# Substitutions in a minibinder against ribonuclease VapC

The target is ribonuclease VapC from Candidatus Uhrbacteria.

Target sequence: MTYLLDTDVVIDHLRKRQRLHDEVIATGCGISMLSWGELAYGAQKSSFPETSMAVVDDFLRENGVALVELSREIMRAYAHERARLEKKGEGLDQFDLLIAATALAHSLILVTRNTKHFSRIEGLRLAGE

Starting minibinder: MKEKFEEVFKQLKSTPIKSVKDLKEKLIEIASKSSDEIVKEVGEKAKDHPLGMPDDFMKDVEKEFEKLGQ

Predicted starting complex, target first:
Amino acid sequence: MTYLLDTDVVIDHLRKRQRLHDEVIATGCGISMLSWGELAYGAQKSSFPETSMAVVDDFLRENGVALVELSREIMRAYAHERARLEKKGEGLDQFDLLIAATALAHSLILVTRNTKHFSRIEGLRLAGE
Amino acid sequence: MKEKFEEVFKQLKSTPIKSVKDLKEKLIEIASKSSDEIVKEVGEKAKDHPLGMPDDFMKDVEKEFEKLGQ
Repeated sequence: MTYLLDTDVVIDHLRKRQRLHDEVIATGCGISMLSWGELAYGAQKSSFPETSMAVVDDFLRENGVALVELSREIMRAYAHERARLEKKGEGLDQFDLLIAATALAHSLILVTRNTKHFSRIEGLRLAGE
Repeated sequence: MKEKFEEVFKQLKSTPIKSVKDLKEKLIEIASKSSDEIVKEVGEKAKDHPLGMPDDFMKDVEKEFEKLGQ
């Protein structure tokens, strides 16, 4: 697994706004549990919640997208970066910090539409989609 | 046109739908049985609609009702 997909990249792909590059899928990718939660929340807001969730589940299965669970190592990376950024007055949304911490703990490249936002995370590798 | 869309939408929500393909097929079926020519035309145009997220599909269906009601 080489890439971690941010929520916005997955949404854009599923909504036919902008497709994921075939290389990202072929090389190996995952989503954090946080992104899965956001996708599930989006499905719950749909006029067709079960159908929306099935689209998400089919995408993950058909493309071999791993679901990365939270761990103590992820939470340590989260705590470290949160404290560092708060000391600098550069705090980020905690949801984004947990996604970034997932990528850091697993040495993954984060694929996101929001590279400026995540560039504040020390040691995080980014790819724009 | 809003009334016609809402009737079709209500019928779709009253059935179990497990995929966007199934949603599209159900819309087409409902439209084919309708006596309303605008509803029938929406169903015909839906045959060529690309699959995506269900809410996007339904939004495009709503727009087609609005377009045909002008």

All structures and binding outcomes here are computed predictions, not measurements.

## 1. F9K

F9K has no predicted effect on binding, so the starting design remains the baseline. In the binder's first helix, phenylalanine packs against target S47 and F48, whereas lysine hydrogen-bonds to S47. The polar contact may compensate for the lost packing.

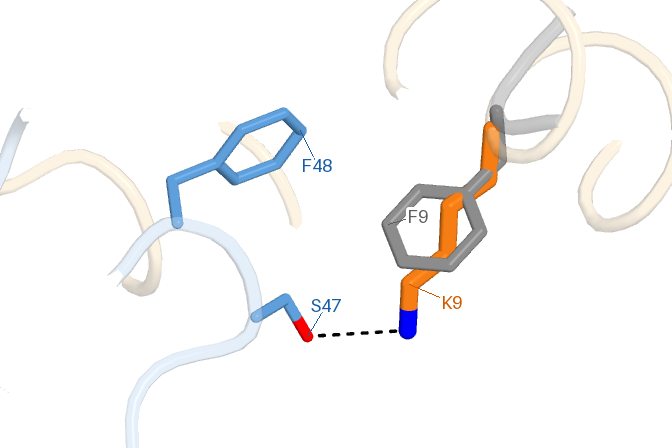
F9K beside target S47 and F48, with the old side chain gray, the new one orange and target residues blue. The close-ups each come from a single predicted structure, whose polar contacts are dashed; the text goes by what most predictions agree on, which may be fewer bonds.

## 2. D55Q

D55Q renders the binder less potent in the prediction and is dropped. The aspartate, in the binder's fourth helix, hydrogen-bonds to target S46 and the backbone of S47. Glutamine is longer and uncharged, which may suit this loop poorly, though the candidate cannot be placed reliably enough to tell.

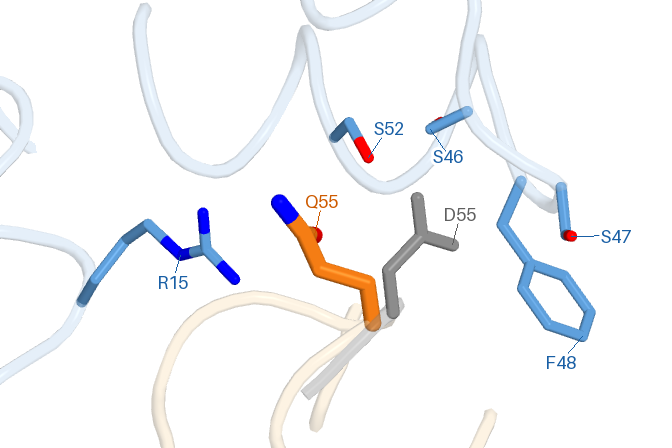
D55Q with target R15, S46, S47, F48 and S52.

## 3. K13R

Relative to the baseline, K13R makes the predicted interaction neither stronger nor weaker, and it is not kept. Both side chains reach from the first helix to lie against target F48, probably because each offers a long hydrocarbon stem.

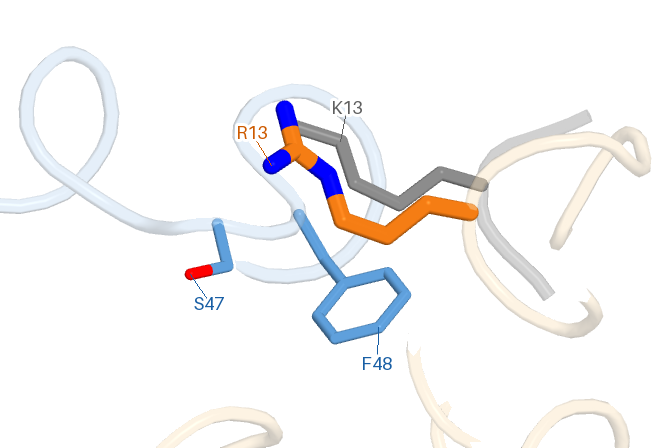
K13R beside target S47 and F48.

## 4. L23M + M53W

The short version for L23M + M53W: likely better binding, and a new baseline. Binder position 23, in the second helix, touches target F48 before and after. At loop position 53, tryptophan keeps methionine's contacts with target L14, R15, S52 and V55 and adds A43 and V56.

Binder P54 also gains target V55, and binder D55 gains another hydrogen bond to S47, while binder I17 loses F48. The broad indole ring plausibly fills the site better, but the two substitutions are not separated.

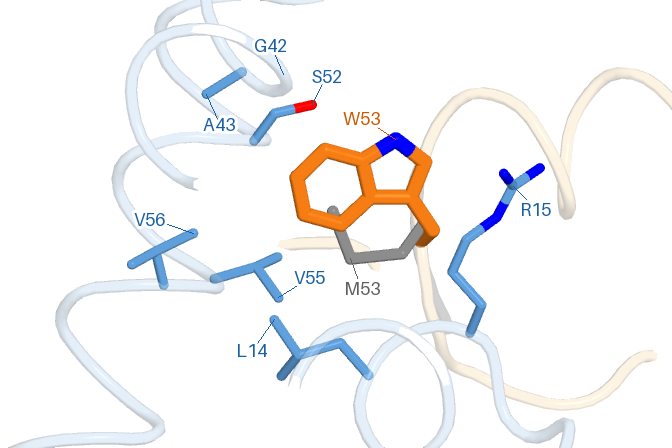
M53W among target L14, R15, A43, S52, V55 and V56.

## 5. I17A + I38V

With I17A + I38V, predicted binding comes out stronger than for the baseline, and both are carried forward. Binder loop position 17 keeps its backbone hydrogen bond to target T51, while position 38, in the third helix, makes no lasting target contact either way. Binder P16 now meets target E50, and binder L51 loses a backbone hydrogen bond to target K16. The loop may settle differently, but neither substitution can be credited alone.

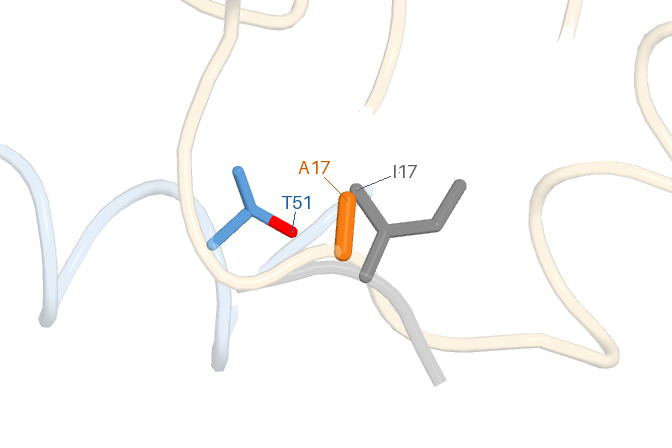
I17A near target T51.

## 6. A17P + D55A

A17P + D55A is predicted to be strongly unfavorable, and the baseline stands. Proline keeps the backbone bond to target T51 and adds packing on F48, but alanine cannot make aspartate's hydrogen bonds to target S46 and S47. Binder P16 and P54 also lose target E50 and F48, respectively. The missing carboxylate is a likely cause, though proline may contribute.

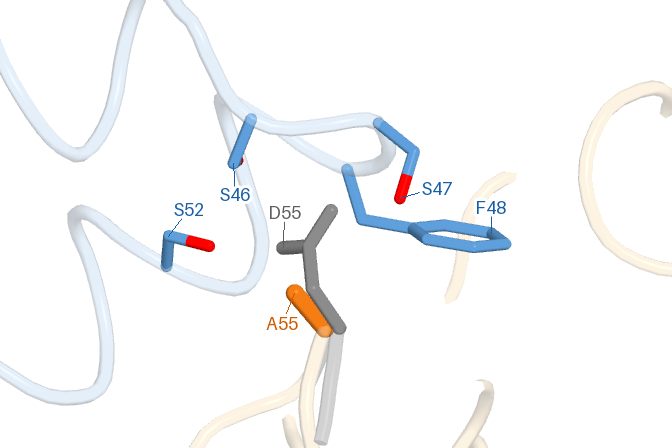
D55A with target S46, S47, F48 and S52.

## 7. T15E

T15E leaves the binder about equally potent in the prediction and is not adopted. Neither side chain at this binder loop position holds a contact with the target, so the added charge probably faces solvent.

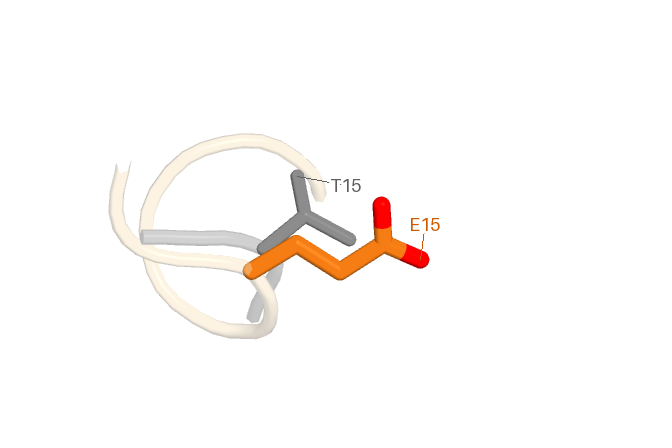
T15E, with no target residue close enough to draw.

## 8. F9L + D55G

Relative to the baseline, F9L + D55G makes the predicted interaction much weaker and is discarded. No dependable pose emerges. Leucine replaces the ring against target S47 and F48, and glycine removes the side chain bonded to S46 and S47. Since position 9 tolerated lysine, the loss of binder D55 is the likelier cause.

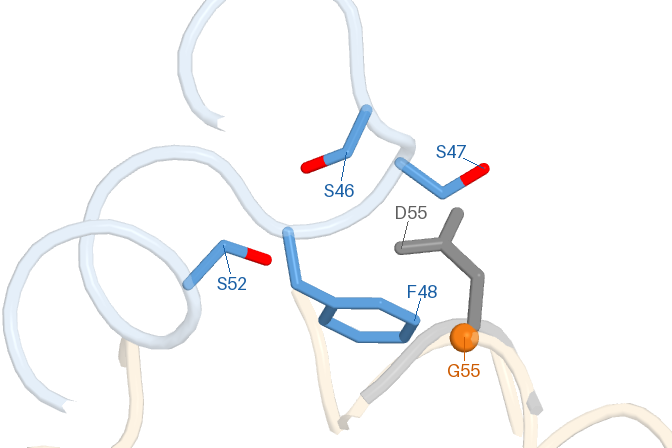
D55G with target S46, S47, F48 and S52.

## 9. K13V

The short version for K13V: likely much worse binding, so lysine stays. Valine still touches target F48, but binder F9 loses its contact with target S47. Short, β-branched valine may cover this loop less well than lysine or arginine, or unsettle the helix, although the small change in contacts hardly explains so large a drop.

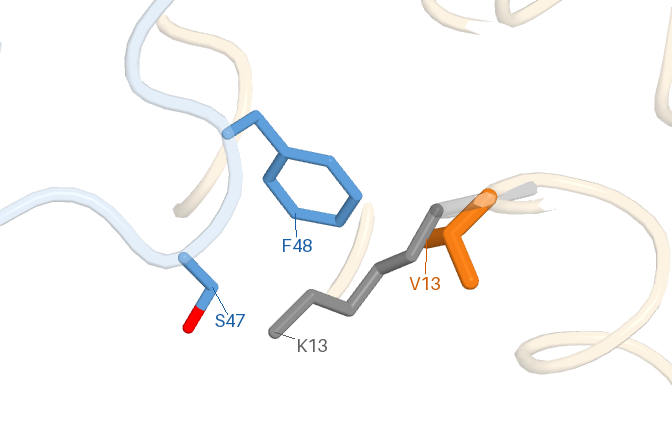
K13V beside target S47 and F48.

## 10. F9L + D56Q

With F9L + D56Q, predicted binding comes out far weaker than for the baseline, which is retained. The candidate's position on the target is uncertain. Besides losing the ring against target S47 and F48, it gives up the charge that lets binder D56, in the fourth helix, form a salt bridge with target R15. Either loss could matter.

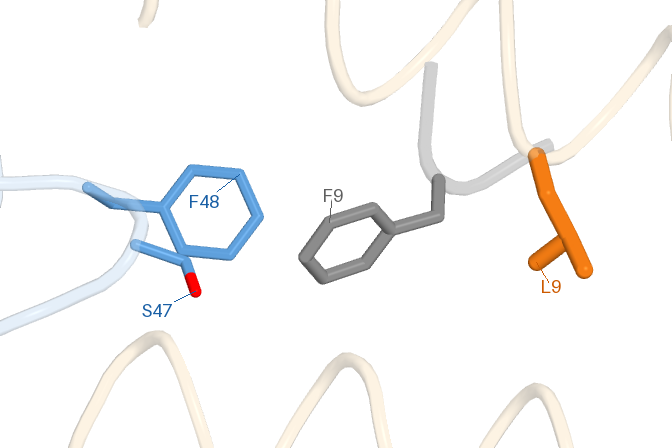
F9L beside target S47 and F48.

## 11. L12F + W53Y

L12F + W53Y is computed to be highly unfavorable and is set aside. No reliable pose is found. Binder L12, in the first helix, only grazes target F48, and a bulkier residue might crowd the helix. Tyrosine is smaller and more polar than tryptophan, so it may fill the site between target R15 and V56 poorly. The effects cannot be separated.

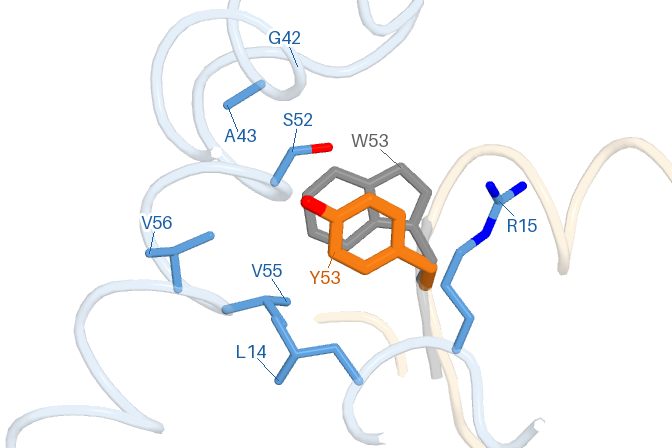
W53Y among target L14, R15, A43, S52, V55 and V56.

## 12. K13Y + W53M

K13Y + W53M renders the binder less potent in the prediction, leaving the baseline unchanged. Tyrosine still packs on target F48, but methionine gives up A43 and V56. Binder P16 loses target E50, binder P54 loses V55, and binder D55 loses one hydrogen bond to S47. This undoes the contact gains of candidate 4, which supports a role for tryptophan without isolating it.

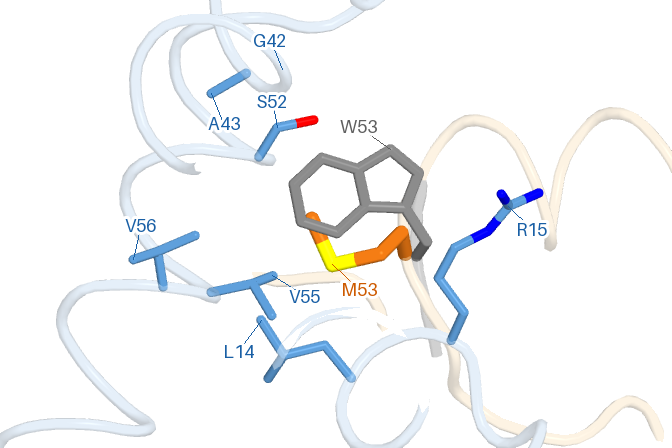
W53M among target L14, R15, A43, S52, V55 and V56.

## 13. L12Y + P54G

Relative to the baseline, L12Y + P54G makes the predicted interaction far weaker and is not kept. The candidate has no trustworthy pose. Binder P54, early in the fourth helix, nestles against target F48, T51, S52 and V55, and glycine offers neither its ring nor its rigidity. A bulky tyrosine at the edge of target F48 may add to the problem.

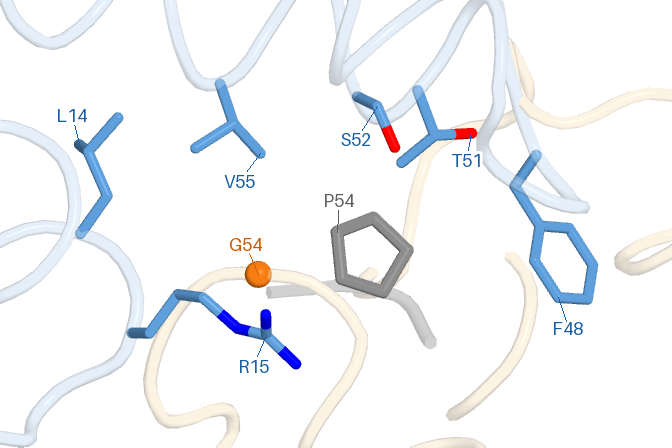
P54G, laid onto the earlier design's pose, with target F48, T51, S52 and V55.

## 14. P54Y + D55H

The short version for P54Y + D55H: likely much worse binding, and neither is retained. Large rings replace the compact proline against target F48 and T51 and the aspartate bonded to S46 and S47. Crowding is plausible, but the pose is too uncertain to confirm it.

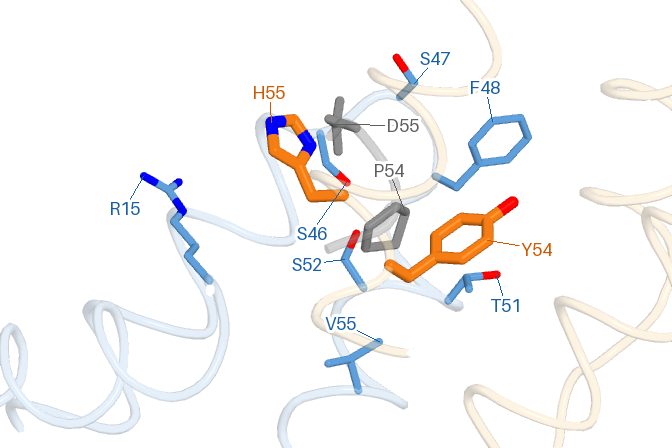
P54Y + D55H with target S46, S47, F48, T51, S52 and V55.

## 15. H49Y

With H49Y, predicted binding comes out stronger than for the baseline, which this candidate replaces. Neither residue at this binder loop position steadily touches the target, yet binder K13 gains a hydrogen bond to the backbone of target S47. The effect is presumably indirect, and the contacts do not reveal how it arises.

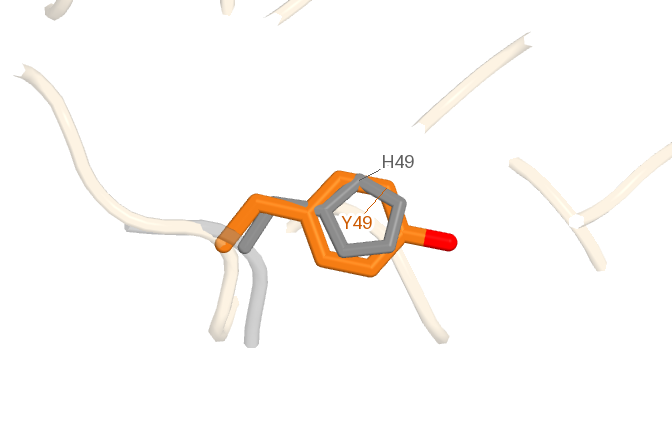
H49Y, with no target residue close enough to draw.

## 16. F9E + P54L

F9E + P54L is predicted to be very unfavorable and is dropped. No convincing pose results. Glutamate puts a negative charge where phenylalanine lay against target S47 and F48, and leucine is bulkier and more flexible than the proline against T51, S52 and V55. Either could spoil the fit.

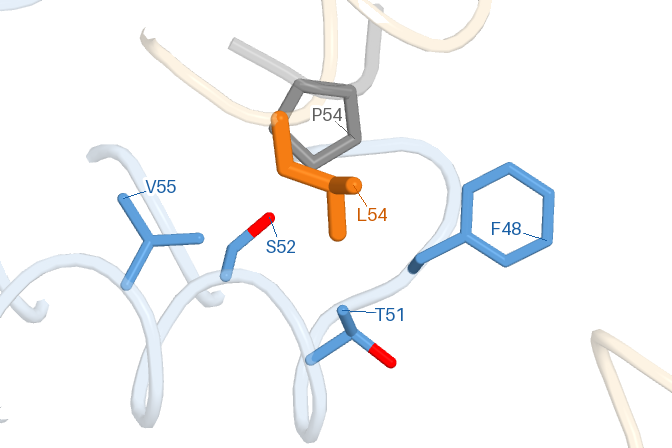
P54L with target F48, T51, S52 and V55.

## 17. D55N

D55N renders the binder far less potent in the prediction, so aspartate stays. The candidate cannot be positioned with confidence. Asparagine is nearly the same size, but it is neutral and swaps an acceptor oxygen for a donor group. This suggests that target S46 and S47 need the carboxylate itself, consistent with every other replacement at binder position 55.

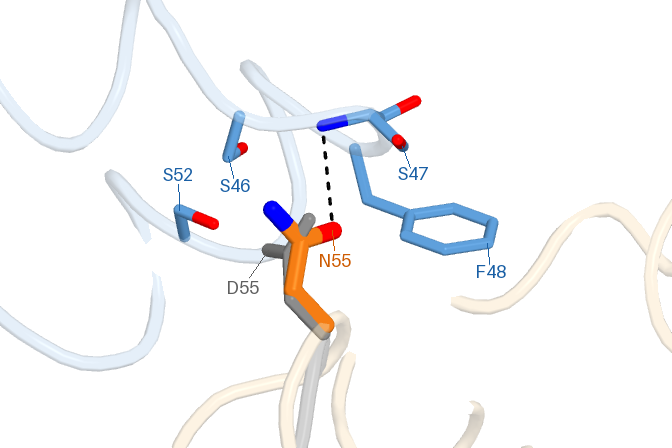
D55N with target S46, S47, F48 and S52.

## 18. P16L

Relative to the baseline, P16L makes the predicted interaction much weaker and is not adopted. Leucine fails to keep proline's contact with target E50, and binder K13 loses its hydrogen bond to the S47 backbone. Proline's rigid ring probably holds this binder loop in shape.

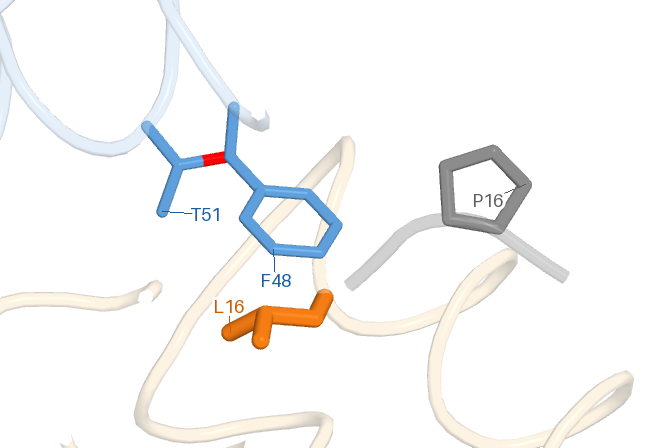
P16L near target F48 and T51, with the old binder laid onto the new pose.

## What the predictions favor

The best design is candidate 15, which carries I17A + L23M + I38V + H49Y + M53W. Its interface is modelled with confidence, and its predicted binding is far better than the starting design's.

Final sequence: MKEKFEEVFKQLKSTPAKSVKDMKEKLIEIASKSSDEVVKEVGEKAKDYPLGWPDDFMKDVEKEFEKLGQ

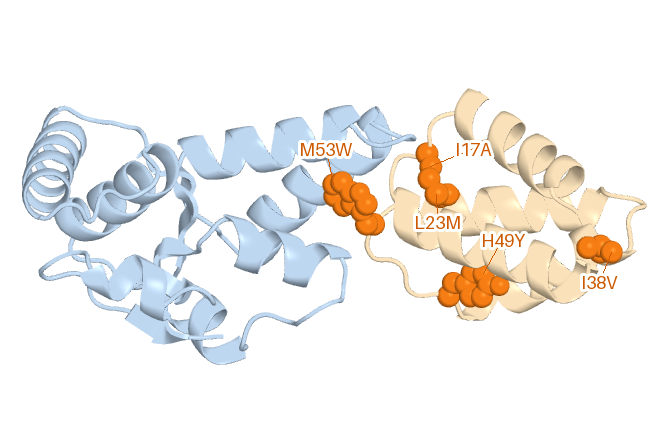
The final complex, with the target pale blue, the binder pale orange and side chains that differ from the start as orange spheres.

The predictions favor a binder that surrounds target F48 with hydrocarbon, here from F9, K13, M23, P54 and M58. Binder position 13 does well with a long lysine or arginine, and position 9 accepts phenylalanine or lysine. A large hydrophobic ring at binder position 53 appears to suit the site formed by target R15, A43, S52, V55 and V56.

The clearest polar preference is binder D55, whose short carboxylate bonds to target S46 and S47. Binder P16 is favored against target E50, beside a backbone bond from binder A17 to target T51. Binder P54 and the salt bridge from binder D56 to target R15 also look worth keeping, though neither was changed alone. Binder Y49 helps without steady contact.

The substitutions to avoid, on these predictions, are those that remove the aspartate at binder position 55, put valine at 13 or put leucine at 16. Smaller residues at 53, replacements of P54 and aromatic rings at 12 are also suspect, but only on the evidence of paired substitutions.